# Fitting an antibody to a helix-turn-helix protein

The surface our binder covers is a stretch of helices and loops, mixing polar side chains with hydrophobic patches. It belongs to a helix-turn-helix domain-containing protein from Eubacteriaceae, and the binder is an antibody Fv.

Here is the target: MKDDRLYTIAEASEILGCSKNLIYDLINNGLIRGLKLGRLKIRKATLEEFMEKYDGQDLSDFENIRPYTPDQEAAS

And our starting design: VH: QVQLQESGAELMKPGASVKLSCKTSGYTFANYAIEWLKQRPGHGLEWVGEIYSKFDYIKYNEKFKGRATFTADTSSNMAYMQLSSLTTEDSAIYYCARSGDGLGTGFAYWGQGTSVTVSS VL: DIVMTQSPSSLSVSAGEKVTLSCKSSQSLYNPLLRMDLLAWYQQKPGQAPKLLIYGASKRASGVPDRFTGSGSGTDFTLTISSVQAEDLAVYYCQNYLTDVKTFGAGTKLELK

Predicted structure:
């Protein structure tokens, strides 16, 4: 049975081994959907889906790889 | 054209407070963090911290925590750094900067710097 | 905090020479999500703000001449200038931007003979 949980930004930062600033950049550019439940959270499944989808891509030029996001307010 | 324009030089006395500004243009202010940096004459660059106003995220370098305060006014595209309890070691050029347009791009845009001189 | 160590502290070269600047980090700067080392190089000319030269250890920023090459990975990084020009007189800084606290090396001052 898959564990389905919500990560804080600090937890996502630790899991990905990167700064909180980069996590916010990912959300702000629509590459990861955020979920606002009081504070901004990321579902475990969403984070895993992102890592699988963008494996092997150059994210430094997101204009060429940025996925369409349906609603930026949901991410922030 | 992304531009960051910083406030003018400051002459201060020890113990005072100074508030530096960074006026931005050419992009949506809230979508990027503003970085603050210090450079003493003859010394390297030191990161003071950052503010990401869209997410109410602020991080201070622990060296400056308690003395540096970051604020922003999204409606005017302004970021501010207040530095309190000034000493002569705070005499430096202070920069604001922003990341590039992609992910993981370093600090691509810089203000021209604000000189702060603290002398008795 | 990640400590960034640059060497040499200064060097003096003739125009047209190849130079190699070293930057070492106290921990790996590799980010597996971005598949790059989050290491930047900046050039600072006298009286000017720093200018981004290299990001991701090896990617040239827009408008940077191709004589500037970043290389290395993990904890060991190099900036190479293949044929130094007079306008390359500057201090060069490396920077960690992997972690929350961003840290810089002490700089390498490049002088012309």

Every structure and binding verdict here is computed, and none has been tested at the bench. Numbering is sequential along each chain. I label antibody residues heavy-chain or light-chain; unlabelled residues are the target's. Each candidate is built on, and compared with, the current lead, initially the starting design.

## Candidate 1

We begin with heavy-chain L103→I, light-chain K59→E and light-chain D100→Y. The leucine lies against hydrophobics including L22, L31 and L59; the lysine pairs with D58, the aspartate with K20.

For predicted binding, these swaps are very harmful. No reliable pose emerges, perhaps because two salt bridges go at once.

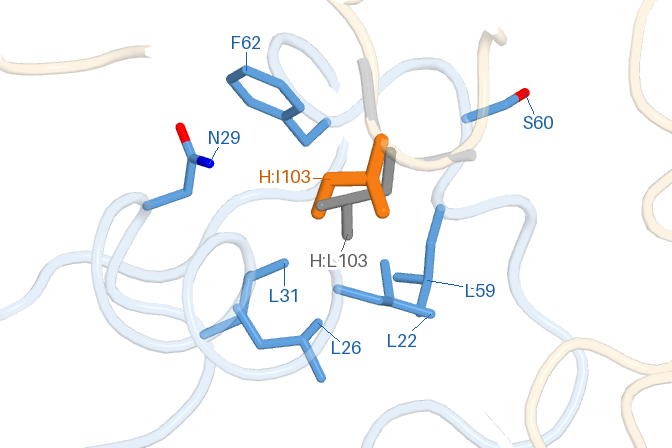
Heavy-chain L103→I near L22, L31 and L59, overlaid on the earlier pose, with the old side chain gray, the new orange and target residues blue. Only one of the repeated predictions is pictured each time, with dashes for its possible hydrogen bonds; only those that persist from model to model count as bonds in the text.

## Candidate 2

Next come heavy-chain Y52→F and light-chain K102→T. The tyrosine rests against N21, Y24 and D25, hydrogen-bonding to D25; the lysine only grazes S19.

Predicted affinity turns out lower. Phenylalanine keeps just Y24, and threonine makes no lasting contact. The missing hydroxyl is the likely culprit.

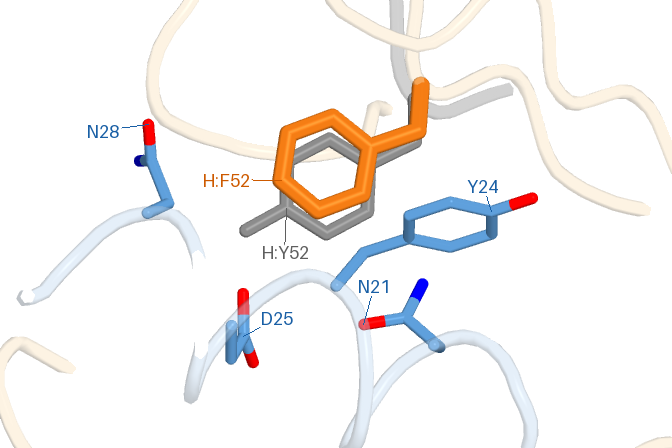
Heavy-chain Y52→F beside N21, Y24 and D25.

## Candidate 3

Now take heavy-chain N31→F and light-chain D100→T. The asparagine touches N28, with a backbone hydrogen bond; the aspartate holds K20 by both side chain and backbone.

Basically, these swaps push modelled binding sharply downward. The pose becomes uncertain. Losing the K20 charge pair could explain it, as could the bulky ring.

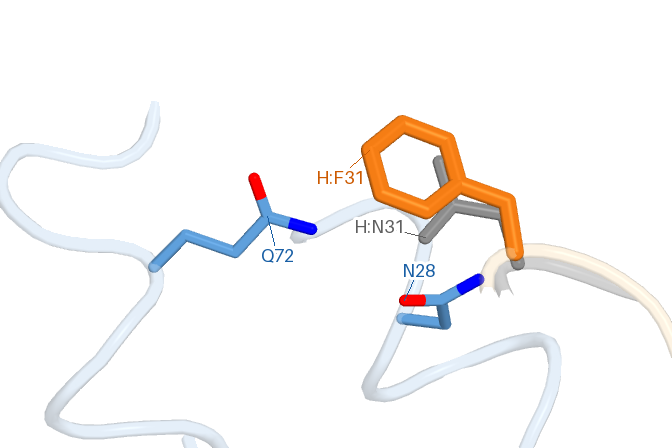
Heavy-chain N31→F near N28, overlaid on the earlier pose.

## Candidate 4

Consider heavy-chain A33→P and heavy-chain F55→V. The alanine brushes N21, while the phenylalanine covers Y24, I27, N28 and L40.

For binding, the pair is predicted to be harmful. Proline skims D25, and valine reaches only Y24, probably being too small for this broad patch.

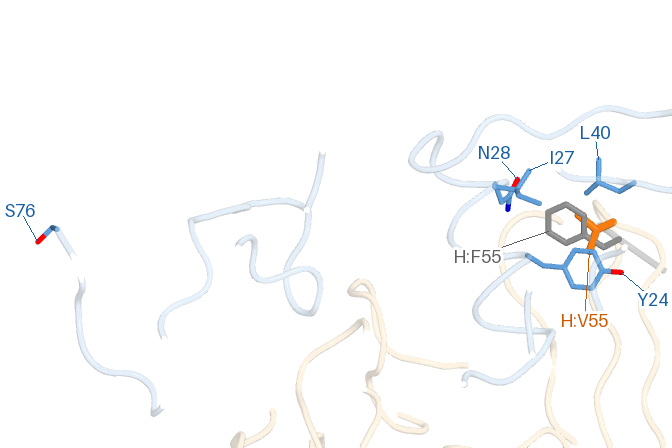
Heavy-chain F55→V with Y24, I27, N28 and L40.

## Candidate 5

Here we have heavy-chain E50→R, light-chain L33→V and light-chain T99→P. The glutamate hydrogen-bonds to N21, the leucine meets F50, and the threonine brushes S19.

Computed affinity turns out far lower, with no dependable pose. Charge reversal, a shorter side chain and a constrained backbone are all plausible causes.

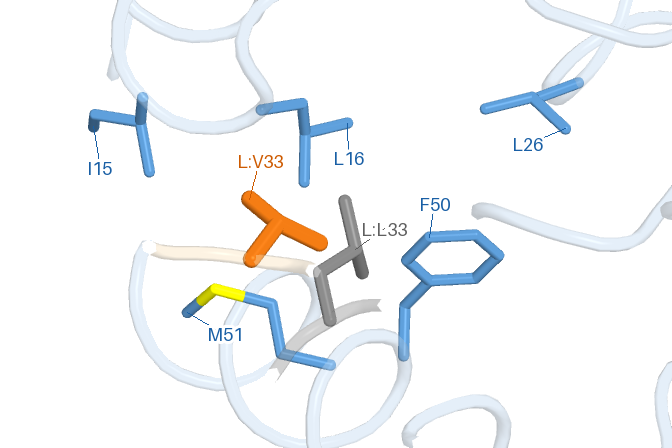
Light-chain L33→V near L16, F50 and M51.

## Candidate 6

This candidate combines heavy-chain A33→S, where alanine brushes N21, with light-chain L34→F, where leucine sits against L22 and L59.

Basically, the pair pushes predicted binding upward, and becomes the current lead. Serine hydrogen-bonds to N21, and phenylalanine keeps both hydrophobic partners. The pose shifts, letting light-chain N31 bond to the L16 backbone. The added hydrogen bonds may account for the gain.

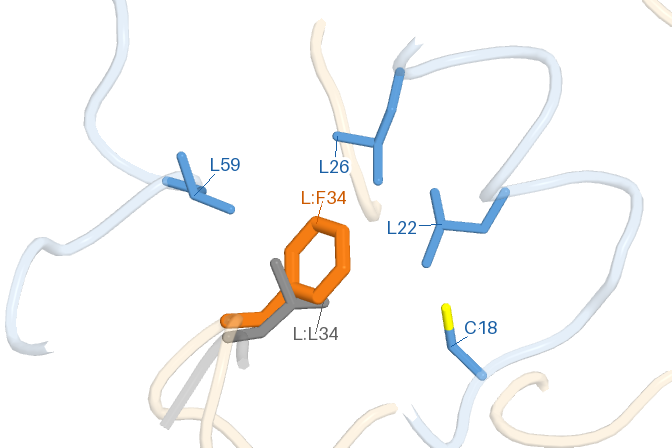
Light-chain L34→F beside L22 and L59.

## Candidate 7

We try heavy-chain F55→Y, on the patch of Y24, I27, N28 and L40, with light-chain F34→L, restoring leucine against L22 and L59.

For modelled binding, these swaps are essentially inconsequential, so the current lead stays. Tyrosine gives up I27 but hydrogen-bonds to N28; leucine keeps both partners. The swaps may be neutral or may cancel.

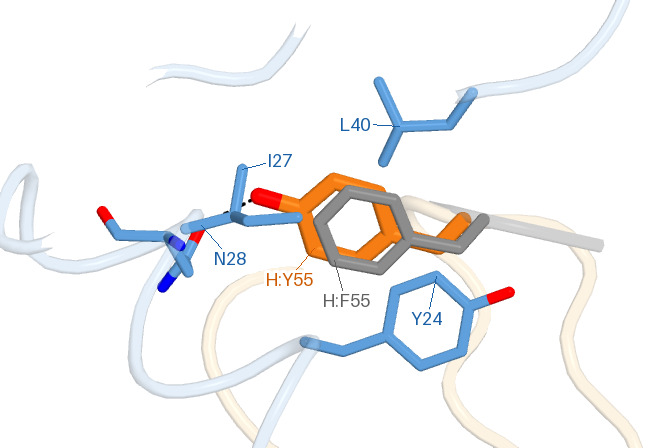
Heavy-chain F55→Y with Y24, I27, N28 and L40.

## Candidate 8

Next are heavy-chain Y27→R, at a position without stable target contact, and heavy-chain Y52→H, replacing the tyrosine bonded to D25.

Predicted affinity turns out lower. Arginine finds no partner, and histidine only grazes N21 and Y24. It is polar, but apparently too short to reach D25.

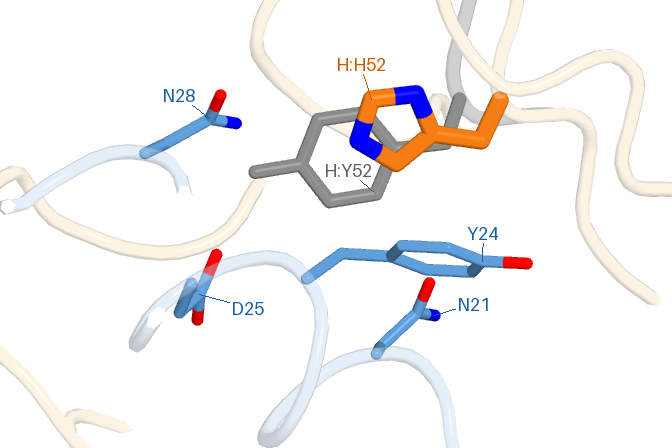
Heavy-chain Y52→H near N21, Y24 and D25.

## Candidate 9

Now for heavy-chain G104→N and light-chain T99→N. The old residues lightly touch L22 and S19, respectively.

Basically, the swaps push computed binding upward, and we carry both forward. Neither asparagine makes much contact, but the pose shifts: heavy-chain L103 gains backbone hydrogen bonds with L59 and S60, and heavy-chain N31 bonds to N28. The benefit seems indirect.

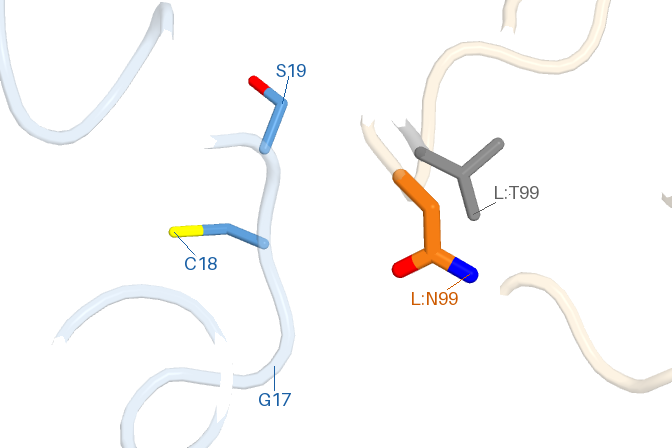
Light-chain T99→N beside G17, C18 and S19.

## Candidate 10

Take heavy-chain F55→L and light-chain F34→K. The first ring covers the Y24 patch; the second sits among L22, F50 and L59.

For predicted binding, this is very harmful, leaving no convincing pose. Burying lysine's charge among hydrophobics is probably costly, though losing the other ring may contribute.

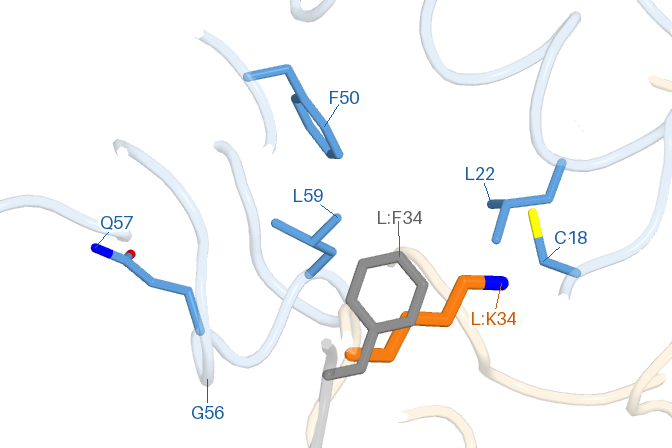
Light-chain F34→K among L22, F50 and L59, overlaid on the earlier pose.

## Candidate 11

Here are heavy-chain Y52→I and, in the framework, light-chain Y55→F. These tyrosines hydrogen-bond to D25 and S60, respectively.

Modelled affinity turns out much lower. Isoleucine still meets N21 and Y24, and phenylalanine S60, but both hydrogen bonds vanish, along with heavy-chain contacts to N28. Packing alone seems a poor substitute.

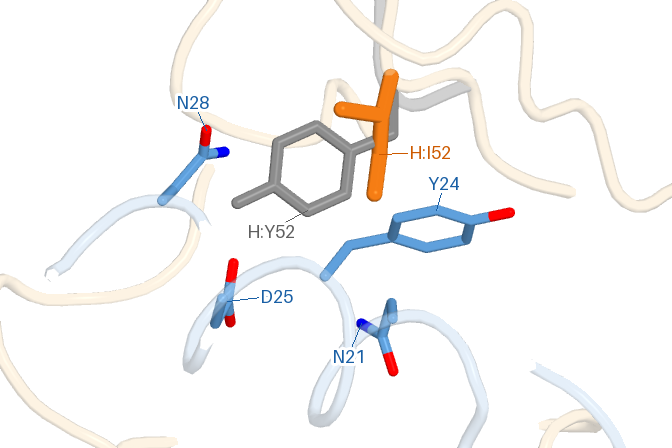
Heavy-chain Y52→I with N21, Y24 and D25.

## Candidate 12

Consider heavy-chain Y52→L, heavy-chain Y57→F and light-chain L33→E. The first tyrosine bonds to D25, the second lies against K20 and Y24, and the leucine contacts L16, F50, M51 and D55.

Basically, the trio pushes predicted binding steeply downward. No trustworthy pose remains. Glutamate likely suits neither those hydrophobics nor acidic D55, and the hydroxyl for D25 is gone too.

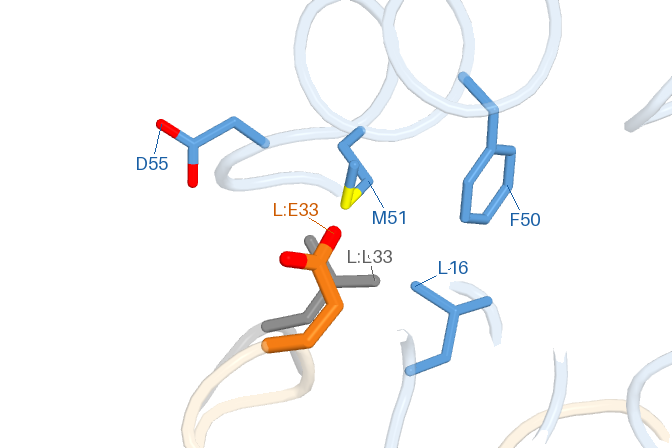
Light-chain L33→E near L16, F50, M51 and D55.

## Candidate 13

We turn to heavy-chain F55→H, on the Y24 patch, and light-chain N31→Y, where asparagine bonds to the backbones of L16 and G17.

For computed binding, the pair is very harmful. Histidine loses I27 and L40. Tyrosine lies along L16, G17 and C18 but drops the G17 bond, while light-chain L33 loses L16. Thinner hydrophobic coverage and crowding may both matter.

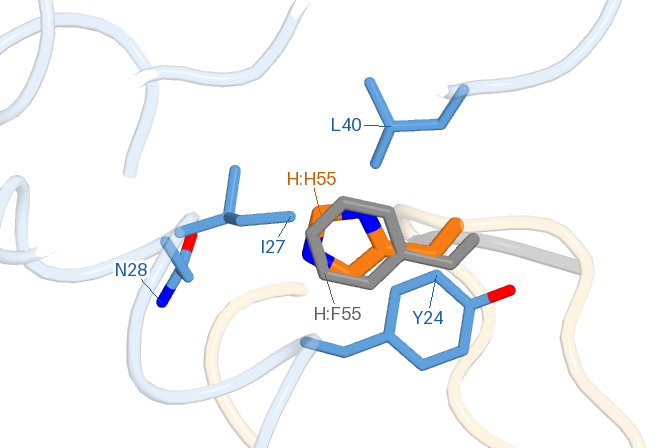
Heavy-chain F55→H with Y24, I27, N28 and L40.

## Candidate 14

Next come heavy-chain L103→S and light-chain Y55→Q. The leucine contacts L22, D25, L59 and F62; the tyrosine bonds to S60.

Predicted affinity turns out lower. The pose shifts, and serine hydrogen-bonds to D25 but abandons L59 and F62. Glutamine leaves S60. The new polar contacts apparently cannot repay those losses.

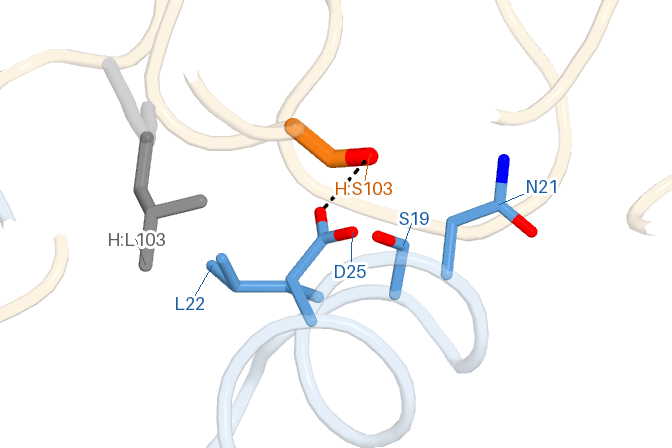
Heavy-chain L103→S near N21, L22 and D25, with the old binder overlaid on the new pose.

## Candidate 15

Now take heavy-chain Y52→G, removing the side chain bonded to D25, and light-chain L33→F, where leucine meets L16, F50, M51 and D55 and bonds backbone-to-backbone with G56.

Basically, these swaps push modelled binding far downward. Glycine holds nothing steadily. Phenylalanine keeps the three hydrophobics but loses D55 and G56. I suspect the missing tyrosine most, since every candidate replacing it has fallen.

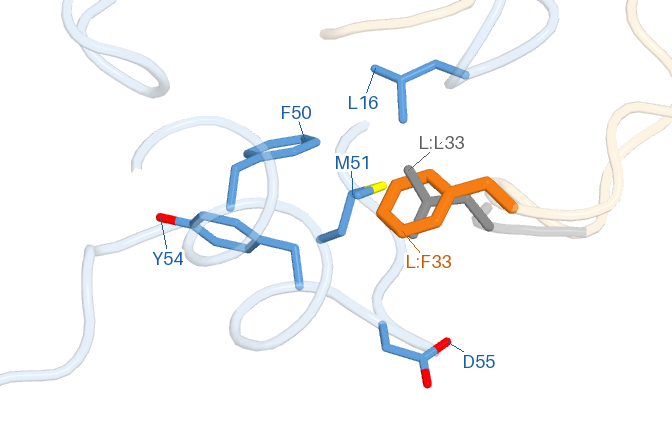
Light-chain L33→F beside L16, F50 and M51.

## Candidate 16

This candidate pairs heavy-chain L103→R, where leucine contacts L22, D25, L59 and F62, with light-chain N99→Y, where asparagine skims G17, C18 and S19.

For predicted binding, the pair is about inconsequential, and the current lead stands. Arginine keeps F62 and forms a salt bridge with D25; tyrosine settles against G17 and C18. These gains may offset the lost L22 and L59 contacts.

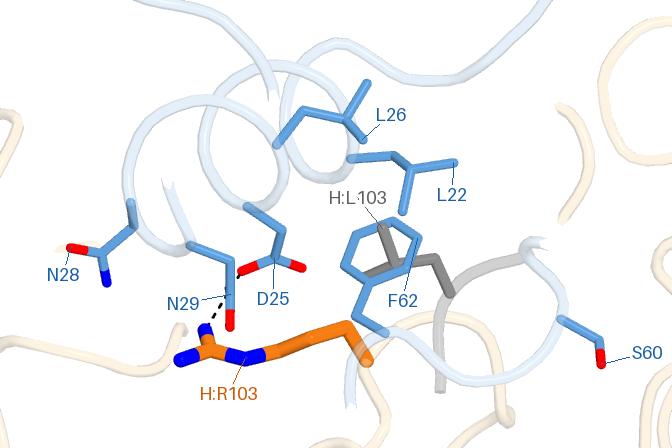
Heavy-chain L103→R near L22, D25 and F62.

## Candidate 17

Here we have heavy-chain F55→Y, heavy-chain G102→A and light-chain M36→I. The phenylalanine covers the Y24 patch, the glycine grazes L59 through F62, and the methionine has no lasting contact.

Computed affinity turns out higher, so we keep all three. Tyrosine hydrogen-bonds to N28, alanine meets S60, and isoleucine reaches D58. Light-chain K59 also gains a salt bridge with D61. Together these probably outweigh a few lost contacts, though no single swap can claim the credit.

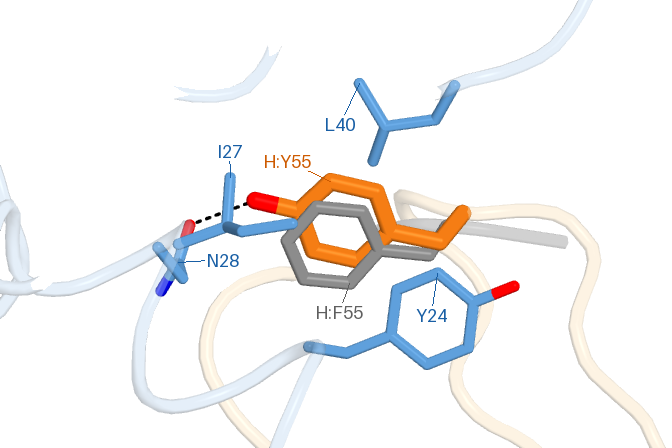
Heavy-chain F55→Y with Y24, I27, N28 and L40.

## What this target wants

Candidate 17 is our best design, predicted to bind far better than the start: VH: QVQLQESGAELMKPGASVKLSCKTSGYTFANYSIEWLKQRPGHGLEWVGEIYSKYDYIKYNEKFKGRATFTADTSSNMAYMQLSSLTTEDSAIYYCARSGDALNTGFAYWGQGTSVTVSS VL: DIVMTQSPSSLSVSAGEKVTLSCKSSQSLYNPLFRIDLLAWYQQKPGQAPKLLIYGASKRASGVPDRFTGSGSGTDFTLTISSVQAEDLAVYYCQNYLNDVKTFGAGTKLELK

It carries heavy-chain A33→S, F55→Y, G102→A and G104→N, plus light-chain L34→F, M36→I and T99→N.

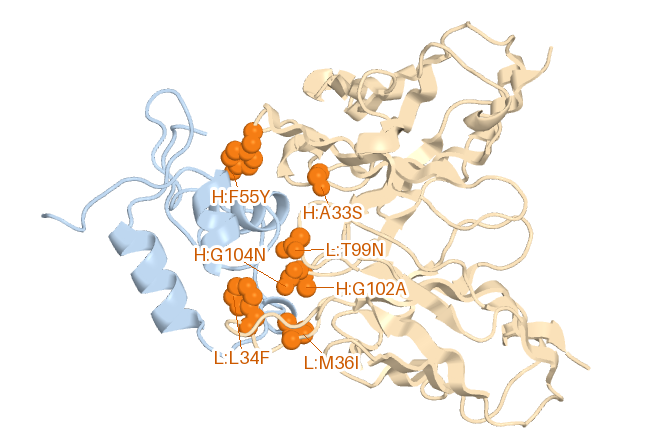
The final complex, target pale blue and binder pale orange, with side chains that differ from the start as orange spheres.

Because swaps came in groups, these lessons are inferences. Along the helix bearing N21, Y24, D25 and N28, the predictions favor rings with polar partners: heavy-chain Y52 for D25, tyrosine or phenylalanine at heavy-chain 55, and heavy-chain S33 and E50 for N21.

They favor hydrophobics at light-chain 33 and 34, facing L16, M51, F50 and L59. Leucine suits heavy-chain 103, although arginine may be tolerated through D25. Around these, they favor keeping light-chain D100 opposite K20, light-chain K59 opposite D58 and D61, and light-chain N31 beside the L16 and G17 backbones.

What they discourage is replacing heavy-chain Y52, shrinking heavy-chain 55, breaking those salt bridges, or putting charge into the hydrophobic patch under light-chain 33 and 34.